# Mutating a nanobody against a sigma-70 family sigma factor

The target is a sigma-70 family RNA polymerase sigma factor from Cyclobacteriaceae.

Target sequence: MQDLQNSREFENPFSFSKDNGHLADDASIWNLFKSGNESAFIKIYESNFDRLYAYGLRITKDKDLVKDSIQDLFIELRKGRNNLGNTDNIKFYLFKCLKRKIIKESGKWYSNLEDINDNYFFSFNFSHEHHLINRQIDEEQVMKLDLAVKKLSPRKKEVIYYFFYEGLSYQQIQEIMGLENIKSARNLIYKALDFLREVLK

Starting nanobody, numbered sequentially along the chain: EVQLLESGGGLVQPGGSLRLSCAASGRLFSGFLLAWFRQAPGKERELVSEISRRNNINYADSVKGRFTISRDNSKNTLYLQMNSLKPEDTAVYYCNAAGLNYYGFFDYWGQGTLVTVSS

The predicted pose of the binder on its target:
């Protein structure tokens, strides 16, 4: 019997169709929040805090900066909600805002990718995620994956995190990474995949 | 464990058409980045077409307007409809499914199917 293979699609880590349903709910919750509904604001905050904290720590090691940036982000959202644009993906919207705020508050200014290569940071660690979910996975295989991912350039780490772990589209990846076009996002993904194929074969 | 099996290759005249199929064992196609690659003799393997988890479709410039990628999740099958075939389309065509998550890196390849375009 293939219990893991027979898991319902919403329990399958590769299932994407159920995340699309959340996008529709996001637009409704976002509109309620914009109109002044405090329960919607609280739901957005509570549903996203842990995800934002984990995401912020991928961008910087400064835990206090991440916490302060999240608090400032939500204070500013609440104060300015009448003037916010629409969204059907609250997670993506908040990721963009938090990344921008962390970079600004770090006191660093970058004009292009070459200026940030020495200081650019992005972390992603599968072994940390593995212990929270399922112990049936081969720990040696997960360790090999972590080592391979650590060898990726920061930009390649970031793009595979967005695409495979967070399920962002190429368009969304282009926007949050400041890439010239969608083709650039796709090229980064395939370069990261090629690297992983070489190292993990 | 997932196995990919391509079919539908063969010999065809220039201007002709072929439909490639890639059947997967197991329930895996939802959530994966699905792609067709090809490798001509003496050349590196190249991406031909892809379909993302959100059904975003892309084609290599050399095949745009002639090739169509599609999938049938109920049959766990990926398709490549190839029209207006040219001799430069001659290659072994490979199906690929790639996924990356907290369970691991999953990179499945078929054995390939040969497409030959010549008079």
């Amino acid at each position: 019997m293939q219990d893991l293979q027979n898991s319902r699609e919403f329990e399958n880590p590769f299932s994407f169709s159920k995340d699309n349903g959340h996008l529709a709910d996001d637009a409704s919750i976002w509109n309620l929040f914009k109109s002044g509904n405090e329960s919607a604001f609280i739901k957005i905050y509570e549903s996203n805090f842990d995800r934002l904290y984990a995401y912020g720590l991928r961008i910087t090691k400064d835990k206090d900066l991440v916490k302060d940036s999240i608090q400032d982000l939500f204070i500013e959202l609440r104060k300015g909600r009448n003037n916010l644009g629409n969204t059907d993906n609250i997670k993506f919207y908040l990721f963009k805002c938090l990344k921008r705020k962390i970079i600004k508050e770090s006191g660093k200014w970058y004009s292009n990718l070459e200026d940030i290569n020495d200081n650019y940071f992005f972390s992603f660690n599968f072994s940390h995620e593995h212990h929270l979910i399922n112990r049936q996975i081969d720990e040696e295989q997960v360790m090999k994956l972590d080592l391979a991912v650590k060898k990726l350039s920061p930009r390649k780490k970031e793009v595979i995190y967005y695409f495979f772990y967070e399920g962002l589209s190429y368009q969304q990846i282009q926007e949050i990474m400041g890439l010239e076009n969608i083709k650039s996002a796709r090229n980064l993904i395939y370069k990261a995949l090629d690297f992983l194929r070489e190292v993990l074969k | 464990e997932v196995q990919l099996l391509e079919s539908g290759g063969g010999l065809v005249q220039p201007g002709g058409s072929l439909r490639l199929s890639c059947a997967a064992s197991g329930r895996l196609f939802s959530g994966f980045l699905l792609a067709w690659f090809r490798q001509a003799p003496g050349k590196e393997r190249e991406l031909v077409s892809e379909i993302s988890r959100r059904n975003n479709i892309n084609y290599a410039d050399s095949v745009k307007g002639r090739f169509t990628i599609s999938r049938d999740n109920s049959k766990n099958t990926l398709y490549l409809q190839m029209n207006s075939l040219k001799p430069e389309d001659t290659a072994v065509y490979y199906c690929n499914a790639a996924g990356l998550n907290y369970y691991g890196f999953f990179d499945y390849w078929g054995q390939g199917t040969l497409v030959t375009v010549s008079s």

The structures here are computed, so every effect on binding is a prediction and not a measurement.

## Candidate 1: L100P/F106L

Making L100P/F106L in CDR3 of the starting design, our first parent, is predicted to weaken binding. Binder Leu100 sits among the target's hydrophobic Phe126, Leu145, Ile160 and Phe164, while binder Phe106 has no consistent partner. The candidate cannot be placed reliably on the target. Proline may fill the pocket poorly or distort the loop, but the two mutations cannot be judged separately.

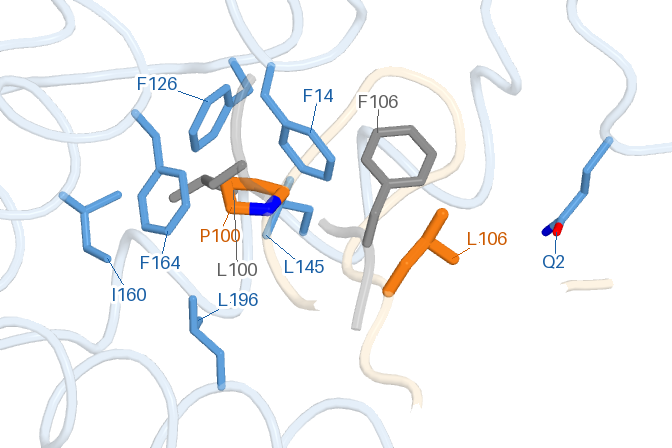
L100P/F106L near target Phe14, Phe126, Leu145, Ile160 and Phe164, with old side chains gray, new ones orange and target residues blue. Dashes in these pictures mark polar contacts in a single prediction; the text counts only contacts that most of the models share.

## Candidate 2: F106S

F106S alone gives a large predicted loss. Because binder Phe106 makes no persistent target contact and the candidate's binding mode is uncertain, contacts do not explain this. The ring may support the shape of CDR3 in a way that a small, polar serine cannot.

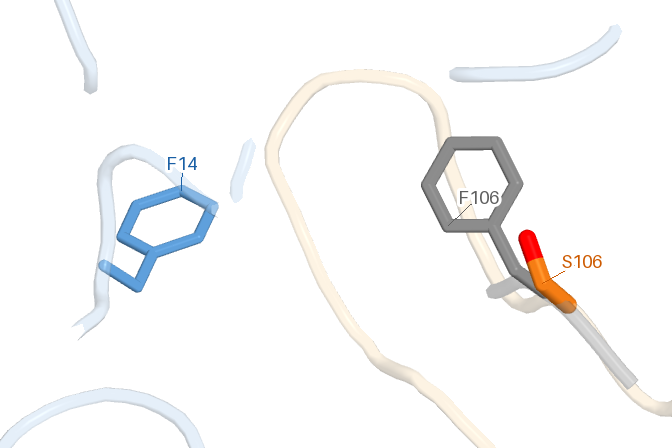
F106S beside target Phe14.

## Candidate 3: L33F/Y103F

L33F/Y103F scores far below the parent. In the parent, Leu33 of CDR1 lies against target Phe163 and Tyr190, and Tyr103 of CDR3 meets target Ile137. No dependable complex emerges for the candidate. A ring at position 33 could crowd its aromatic neighbours, though the hydroxyl lost at 103 could also matter.

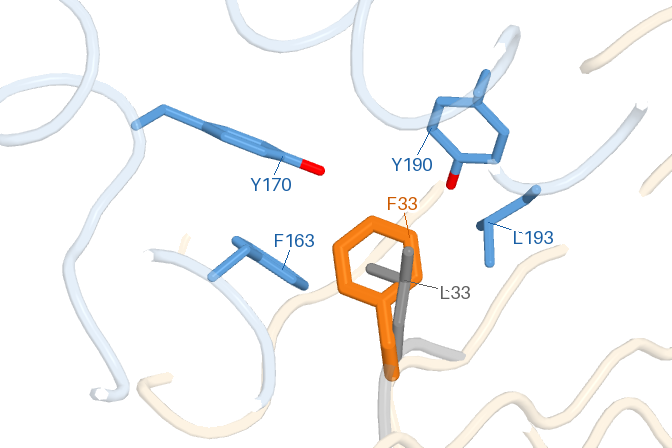
L33F superimposed on the parent's pose, with target Phe163, Tyr170, Tyr190 and Leu193.

## Candidate 4: E50W

With E50W in CDR2, the modelled interaction gets much weaker. Binder Glu50 hydrogen-bonds to target Tyr170 and Tyr190 and forms a salt bridge with target Arg186. Tryptophan is bulky and uncharged and cannot accept hydrogen bonds as a carboxylate does. It probably breaks this network, although its placement is unresolved.

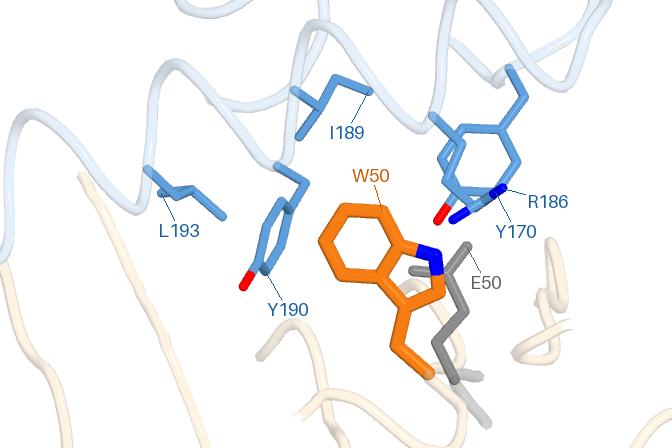
E50W among target Tyr170, Arg186 and Tyr190.

## Candidate 5: L100I

L100I in CDR3 is predicted to strengthen binding. Isoleucine touches the same target residues as leucine: Phe126, Leu145, Ile160 and Phe164. Moving the branch closer to the backbone may improve the fit while keeping the side chain hydrophobic. Elsewhere, binder Arg53 gains contact with target Gly167, and binder Tyr102 with target His130. This candidate becomes the parent.

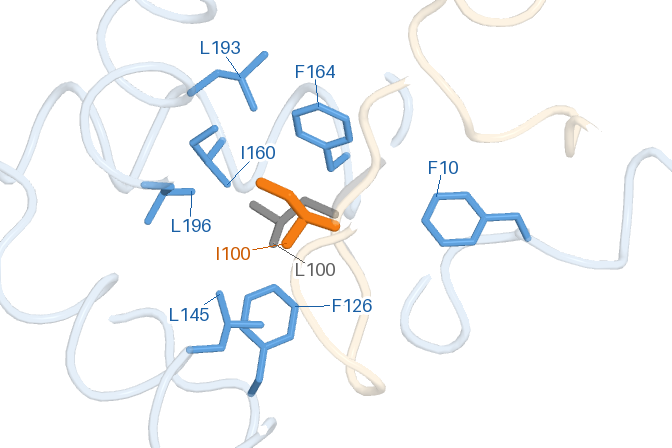
L100I surrounded by target Phe126, Leu145, Ile160 and Phe164.

## Candidate 6: E50W

E50W, now made alongside Ile100, is again predicted to bind far worse. In this parent, Glu50 touches target Arg186 without a salt bridge but still hydrogen-bonds to target Tyr170 and Tyr190. The candidate has no trustworthy pose. The repeated result suggests that those hydrogen bonds, or the limited space, matter beyond charge pairing.

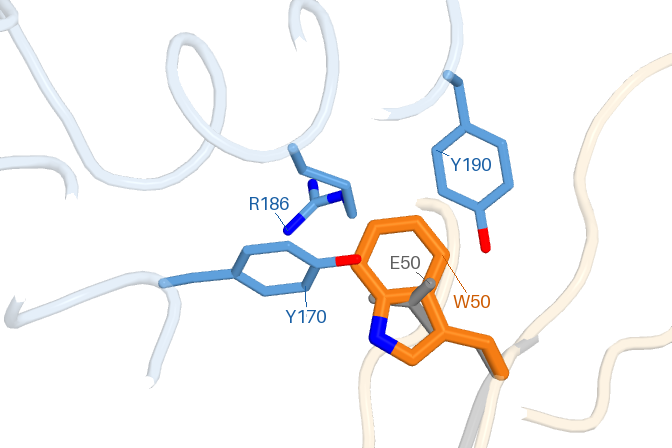
E50W overlaid on the parent's pose, with target Tyr170, Arg186 and Tyr190.

## Candidate 7: N96D/A98W

The CDR3 pair N96D/A98W brings a large predicted loss. Binder Asn96 hydrogen-bonds to target Arg197, and binder Ala98 just grazes target Phe164, Leu193 and Arg197. Aspartate could in principle pair with arginine, so tryptophan's bulk is a plausible cause. With two mutations and no reliable structure, that remains an inference.

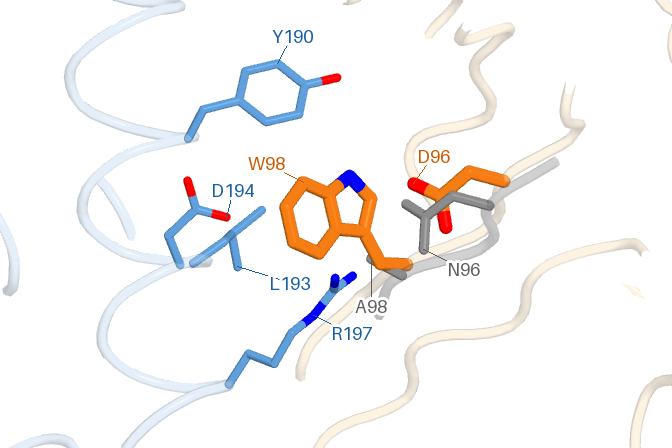
N96D/A98W near target Tyr190, Leu193, Asp194 and Arg197.

## Candidate 8: R53P

R53P in CDR2 scores far above the parent. Binder Arg53 hydrogen-bonds to the backbone of target Phe163 and touches target Gly167. Proline gives up that bond and rests against target Phe163 and Phe164. Its compact, nonpolar ring probably suits this aromatic patch and may also stiffen the loop.

Other contacts adjust: binder Phe29, Arg54 and Asn101 gain packing with target Asn12, Gly167 and Phe14, respectively, while binder Glu50 leaves target Arg186 and binder Tyr102 leaves target His130. R53P is carried forward with L100I.

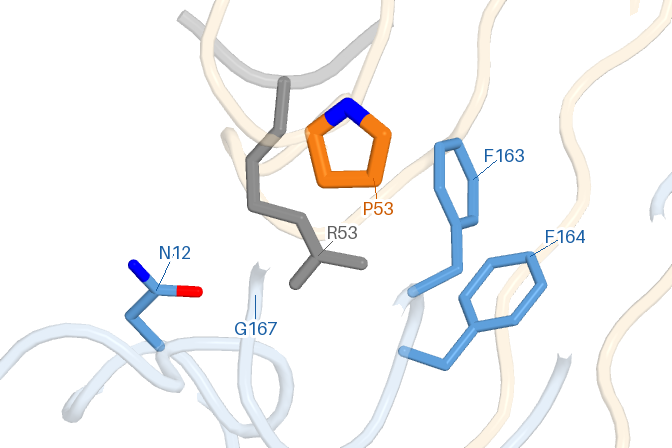
R53P beside target Phe163, Phe164 and Gly167.

## Candidate 9: F32Y

F32Y in CDR1 leaves predicted binding essentially unchanged. Either ring lies against target Phe14, and the added hydroxyl finds no new partner. The parent keeps Phe32.

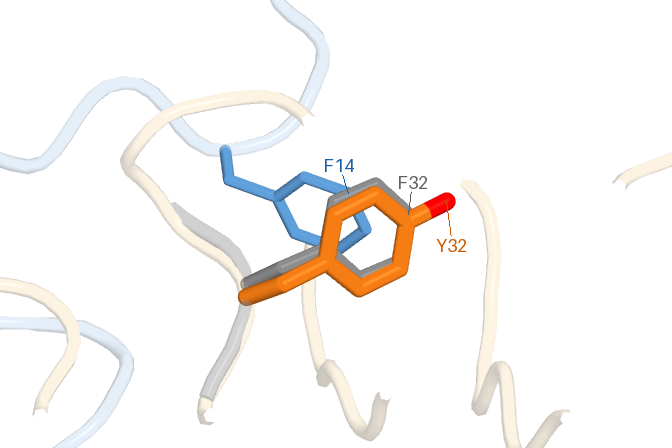
F32Y next to target Phe14.

## Candidate 10: F29L/D107V

F29L/D107V is predicted to weaken binding greatly. Phe29 in CDR1 covers target Asn12, Pro13 and Phe14, while Asp107 in CDR3 forms a salt bridge with target Arg197. The new contacts cannot be established. Leucine offers less surface and valine has no charge, so either mutation could contribute.

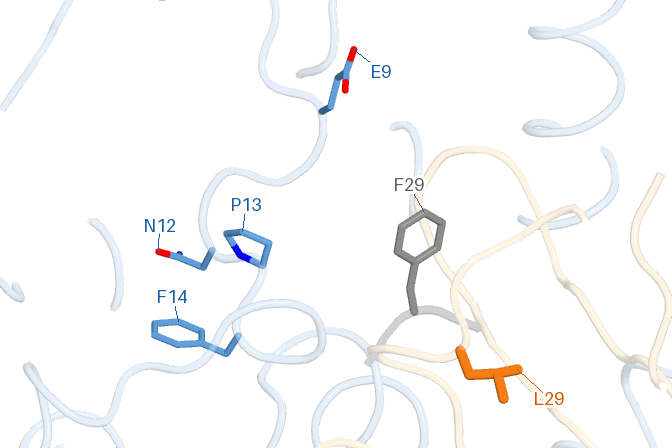
F29L near target Glu9, Asn12, Pro13 and Phe14.

## Candidate 11: G99M/D107S

The modelled interaction gets weaker with G99M/D107S in CDR3. Despite its length, binder Met99 only brushes target Phe164, as glycine does. Binder Ser107 replaces the salt bridge to target Arg197 with a hydrogen bond, and binder Asn96 loses its own bond to that arginine. A looser hold on Arg197 may outweigh new packing elsewhere, though losing glycine's flexibility could also be costly.

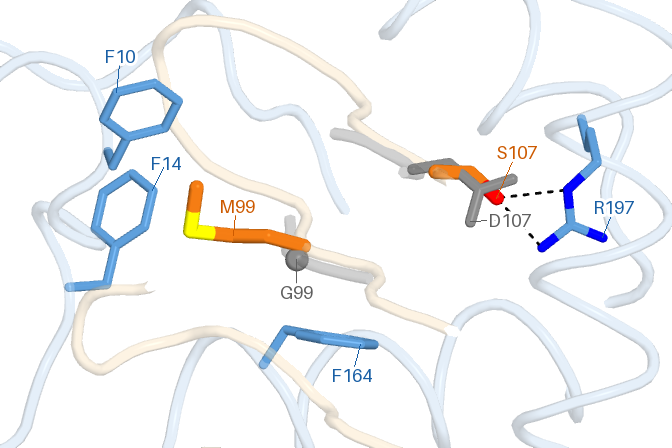
G99M/D107S with target Phe14, Phe164 and Arg197.

## Candidate 12: S52T/A98V

S52T/A98V yields a predicted gain. In CDR2, Thr52 keeps serine's contact with target Phe163 and also reaches target Tyr170. In CDR3, Val98 settles against target Leu193, whereas alanine makes only glancing contacts. Binder Ile100 and Tyr102 regain target Leu145 and His130, respectively, while binder Phe105 loses Leu193. Both modest enlargements plausibly fill spare room, but neither is tested alone. Both pass into the parent.

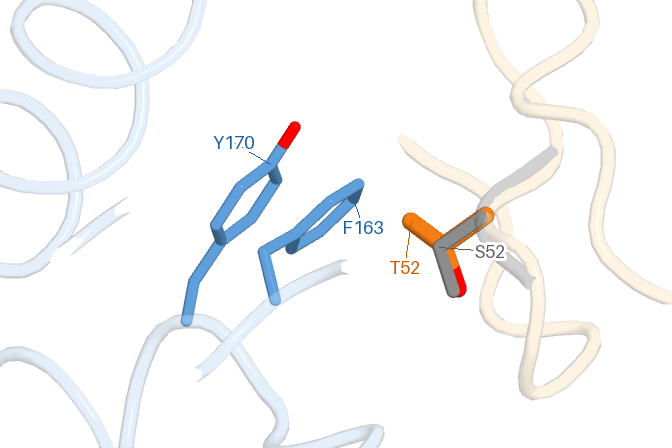
S52T beside target Phe163 and Tyr170.

## Candidate 13: R54H/F105S

R54H/F105S is predicted to bind worse. In CDR2, His54 touches target Phe164 and Gly167 but lacks arginine's hydrogen bond to the Gly167 backbone. In CDR3, Phe105 spans target Leu196, Arg197 and Leu200; serine loses Leu200 and hydrogen-bonds to the backbone of target Leu193. The nanobody also shifts, taking its framework residues Phe37 and Leu47 off target Tyr190. The new contacts apparently do not compensate, and either mutation may be responsible.

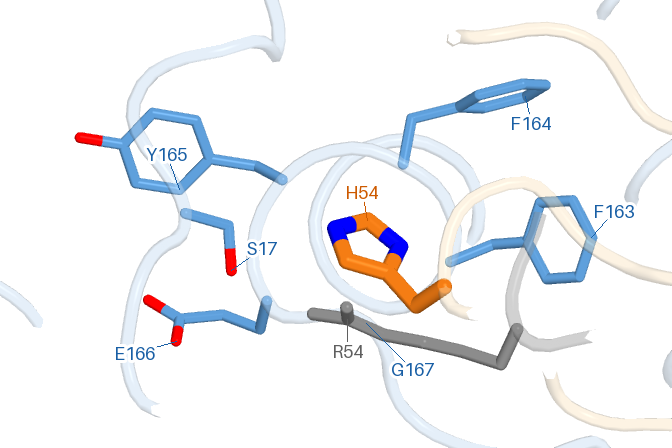
R54H near target Phe163, Phe164 and Gly167.

## Candidate 14: F105L/D107Q

A large predicted loss follows F105L/D107Q in CDR3. Binder Leu105 retains contact with target Leu196, Arg197 and Leu200, but the neutral Gln107 hardly reaches Arg197. The salt bridge disappears, along with that arginine's hydrogen bond to binder Asn96 and its contact with binder Trp109. This points toward position 107, although the smaller side chain at 105 may share the cost.

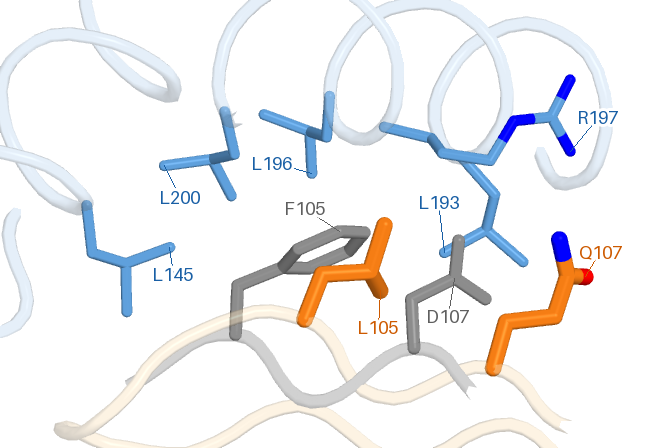
F105L/D107Q with target Leu196, Arg197 and Leu200.

## Candidate 15: F32Y/N56E

F32Y/N56E scores about level with the parent. In CDR2, Glu56 makes fuller contact with target Ser169 than asparagine does. In CDR1, Tyr32 this time loses steady contact with target Phe14. The salt bridge between binder Asp61 and target Lys183 also goes. These changes may be minor or may cancel, and neither mutation is kept.

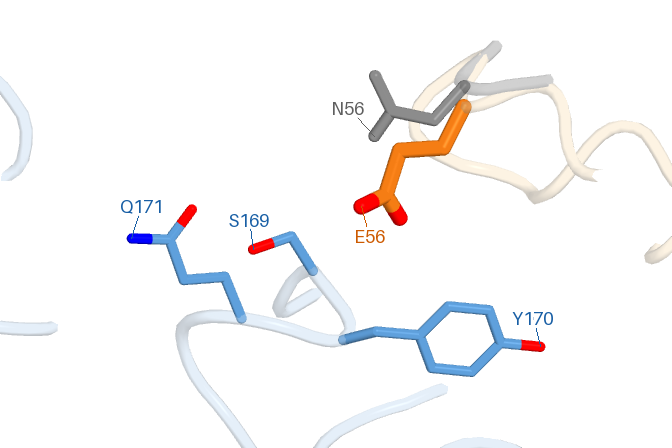
N56E beside target Ser169, Tyr170 and Gln171.

## Candidate 16: Y102G

Y102G in CDR3 is predicted to bind about as well as the parent. Binder Tyr102 lies against target Glu129, His130 and Tyr165 and hydrogen-bonds to the last, whereas glycine only skims target Phe126, His130 and Val142. The contacts do not explain this tolerance, a reminder that a visible interaction need not add much net stability. Tyr102 stays.

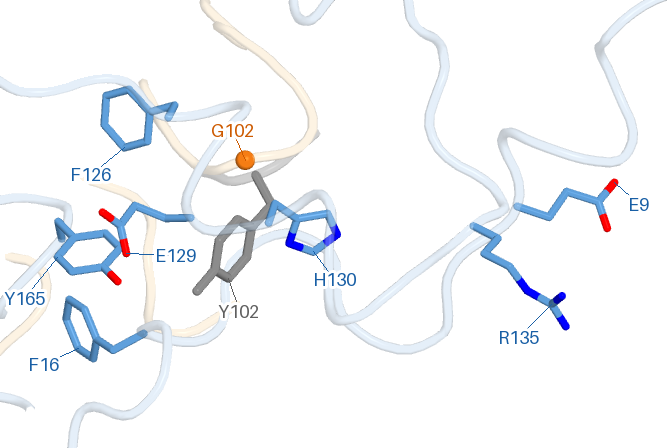
Y102G near target Phe126, Glu129, His130 and Tyr165.

## Candidate 17: L28S/Y102G

With L28S/Y102G, the modelled interaction is about as strong as the parent's. Neither leucine nor serine at CDR1 position 28 consistently reaches the target. Glycine at binder position 102 again trades the tyrosine's interactions for faint contacts, supporting the inference that this ring is dispensable here. The parent is retained.

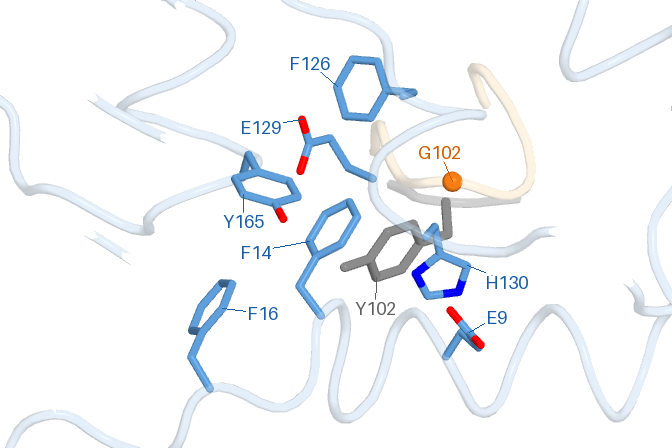
Y102G with target Phe14, Phe126, Glu129, His130 and Tyr165.

## The final design

The best design is candidate 12, which carries S52T/R53P/A98V/L100I and is predicted to bind far better than the starting nanobody. Its interface is modelled with confidence.

Final sequence: EVQLLESGGGLVQPGGSLRLSCAASGRLFSGFLLAWFRQAPGKERELVSEITPRNNINYADSVKGRFTISRDNSKNTLYLQMNSLKPEDTAVYYCNAVGINYYGFFDYWGQGTLVTVSS

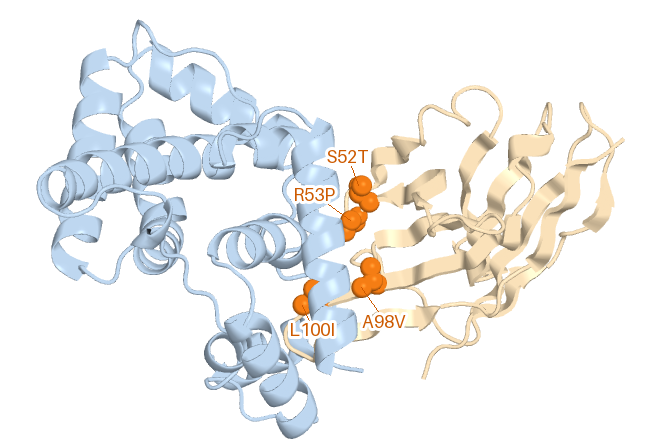
The final complex, with the target pale blue, the binder pale orange and the side chains of S52T/R53P/A98V/L100I as orange spheres.

## What this target wants from a binder

The predictions favor compact side chains against the target's hydrophobic surfaces. Isoleucine at binder position 100 suits the pocket of target Phe126, Leu145, Ile160 and Phe164, and proline at 53 suits the patch around target Phe163. Binder Thr52 and Val98 are favored as a pair, reaching target Tyr170 and Leu193.

They also favor keeping two polar anchors: binder Glu50, bonded to target Tyr170 and Tyr190, and binder Asp107, which holds target Arg197 together with binder Asn96 and Trp109. Phenylalanine is favored at binder position 106, which meets target Phe14 and Gln141 in the final model. Binder Phe29, Leu33, Arg54 and Phe105 look worth keeping too, although their support, like that for Asn96 and Asp107, comes only from paired mutations.

Binder positions 28, 32, 56 and 102 tolerate the substitutions tried. The predictions argue against tryptophan at 50 and serine at 106 and, less directly, against large rings at 33 or 98, proline at 100 and removing the negative charge at 107.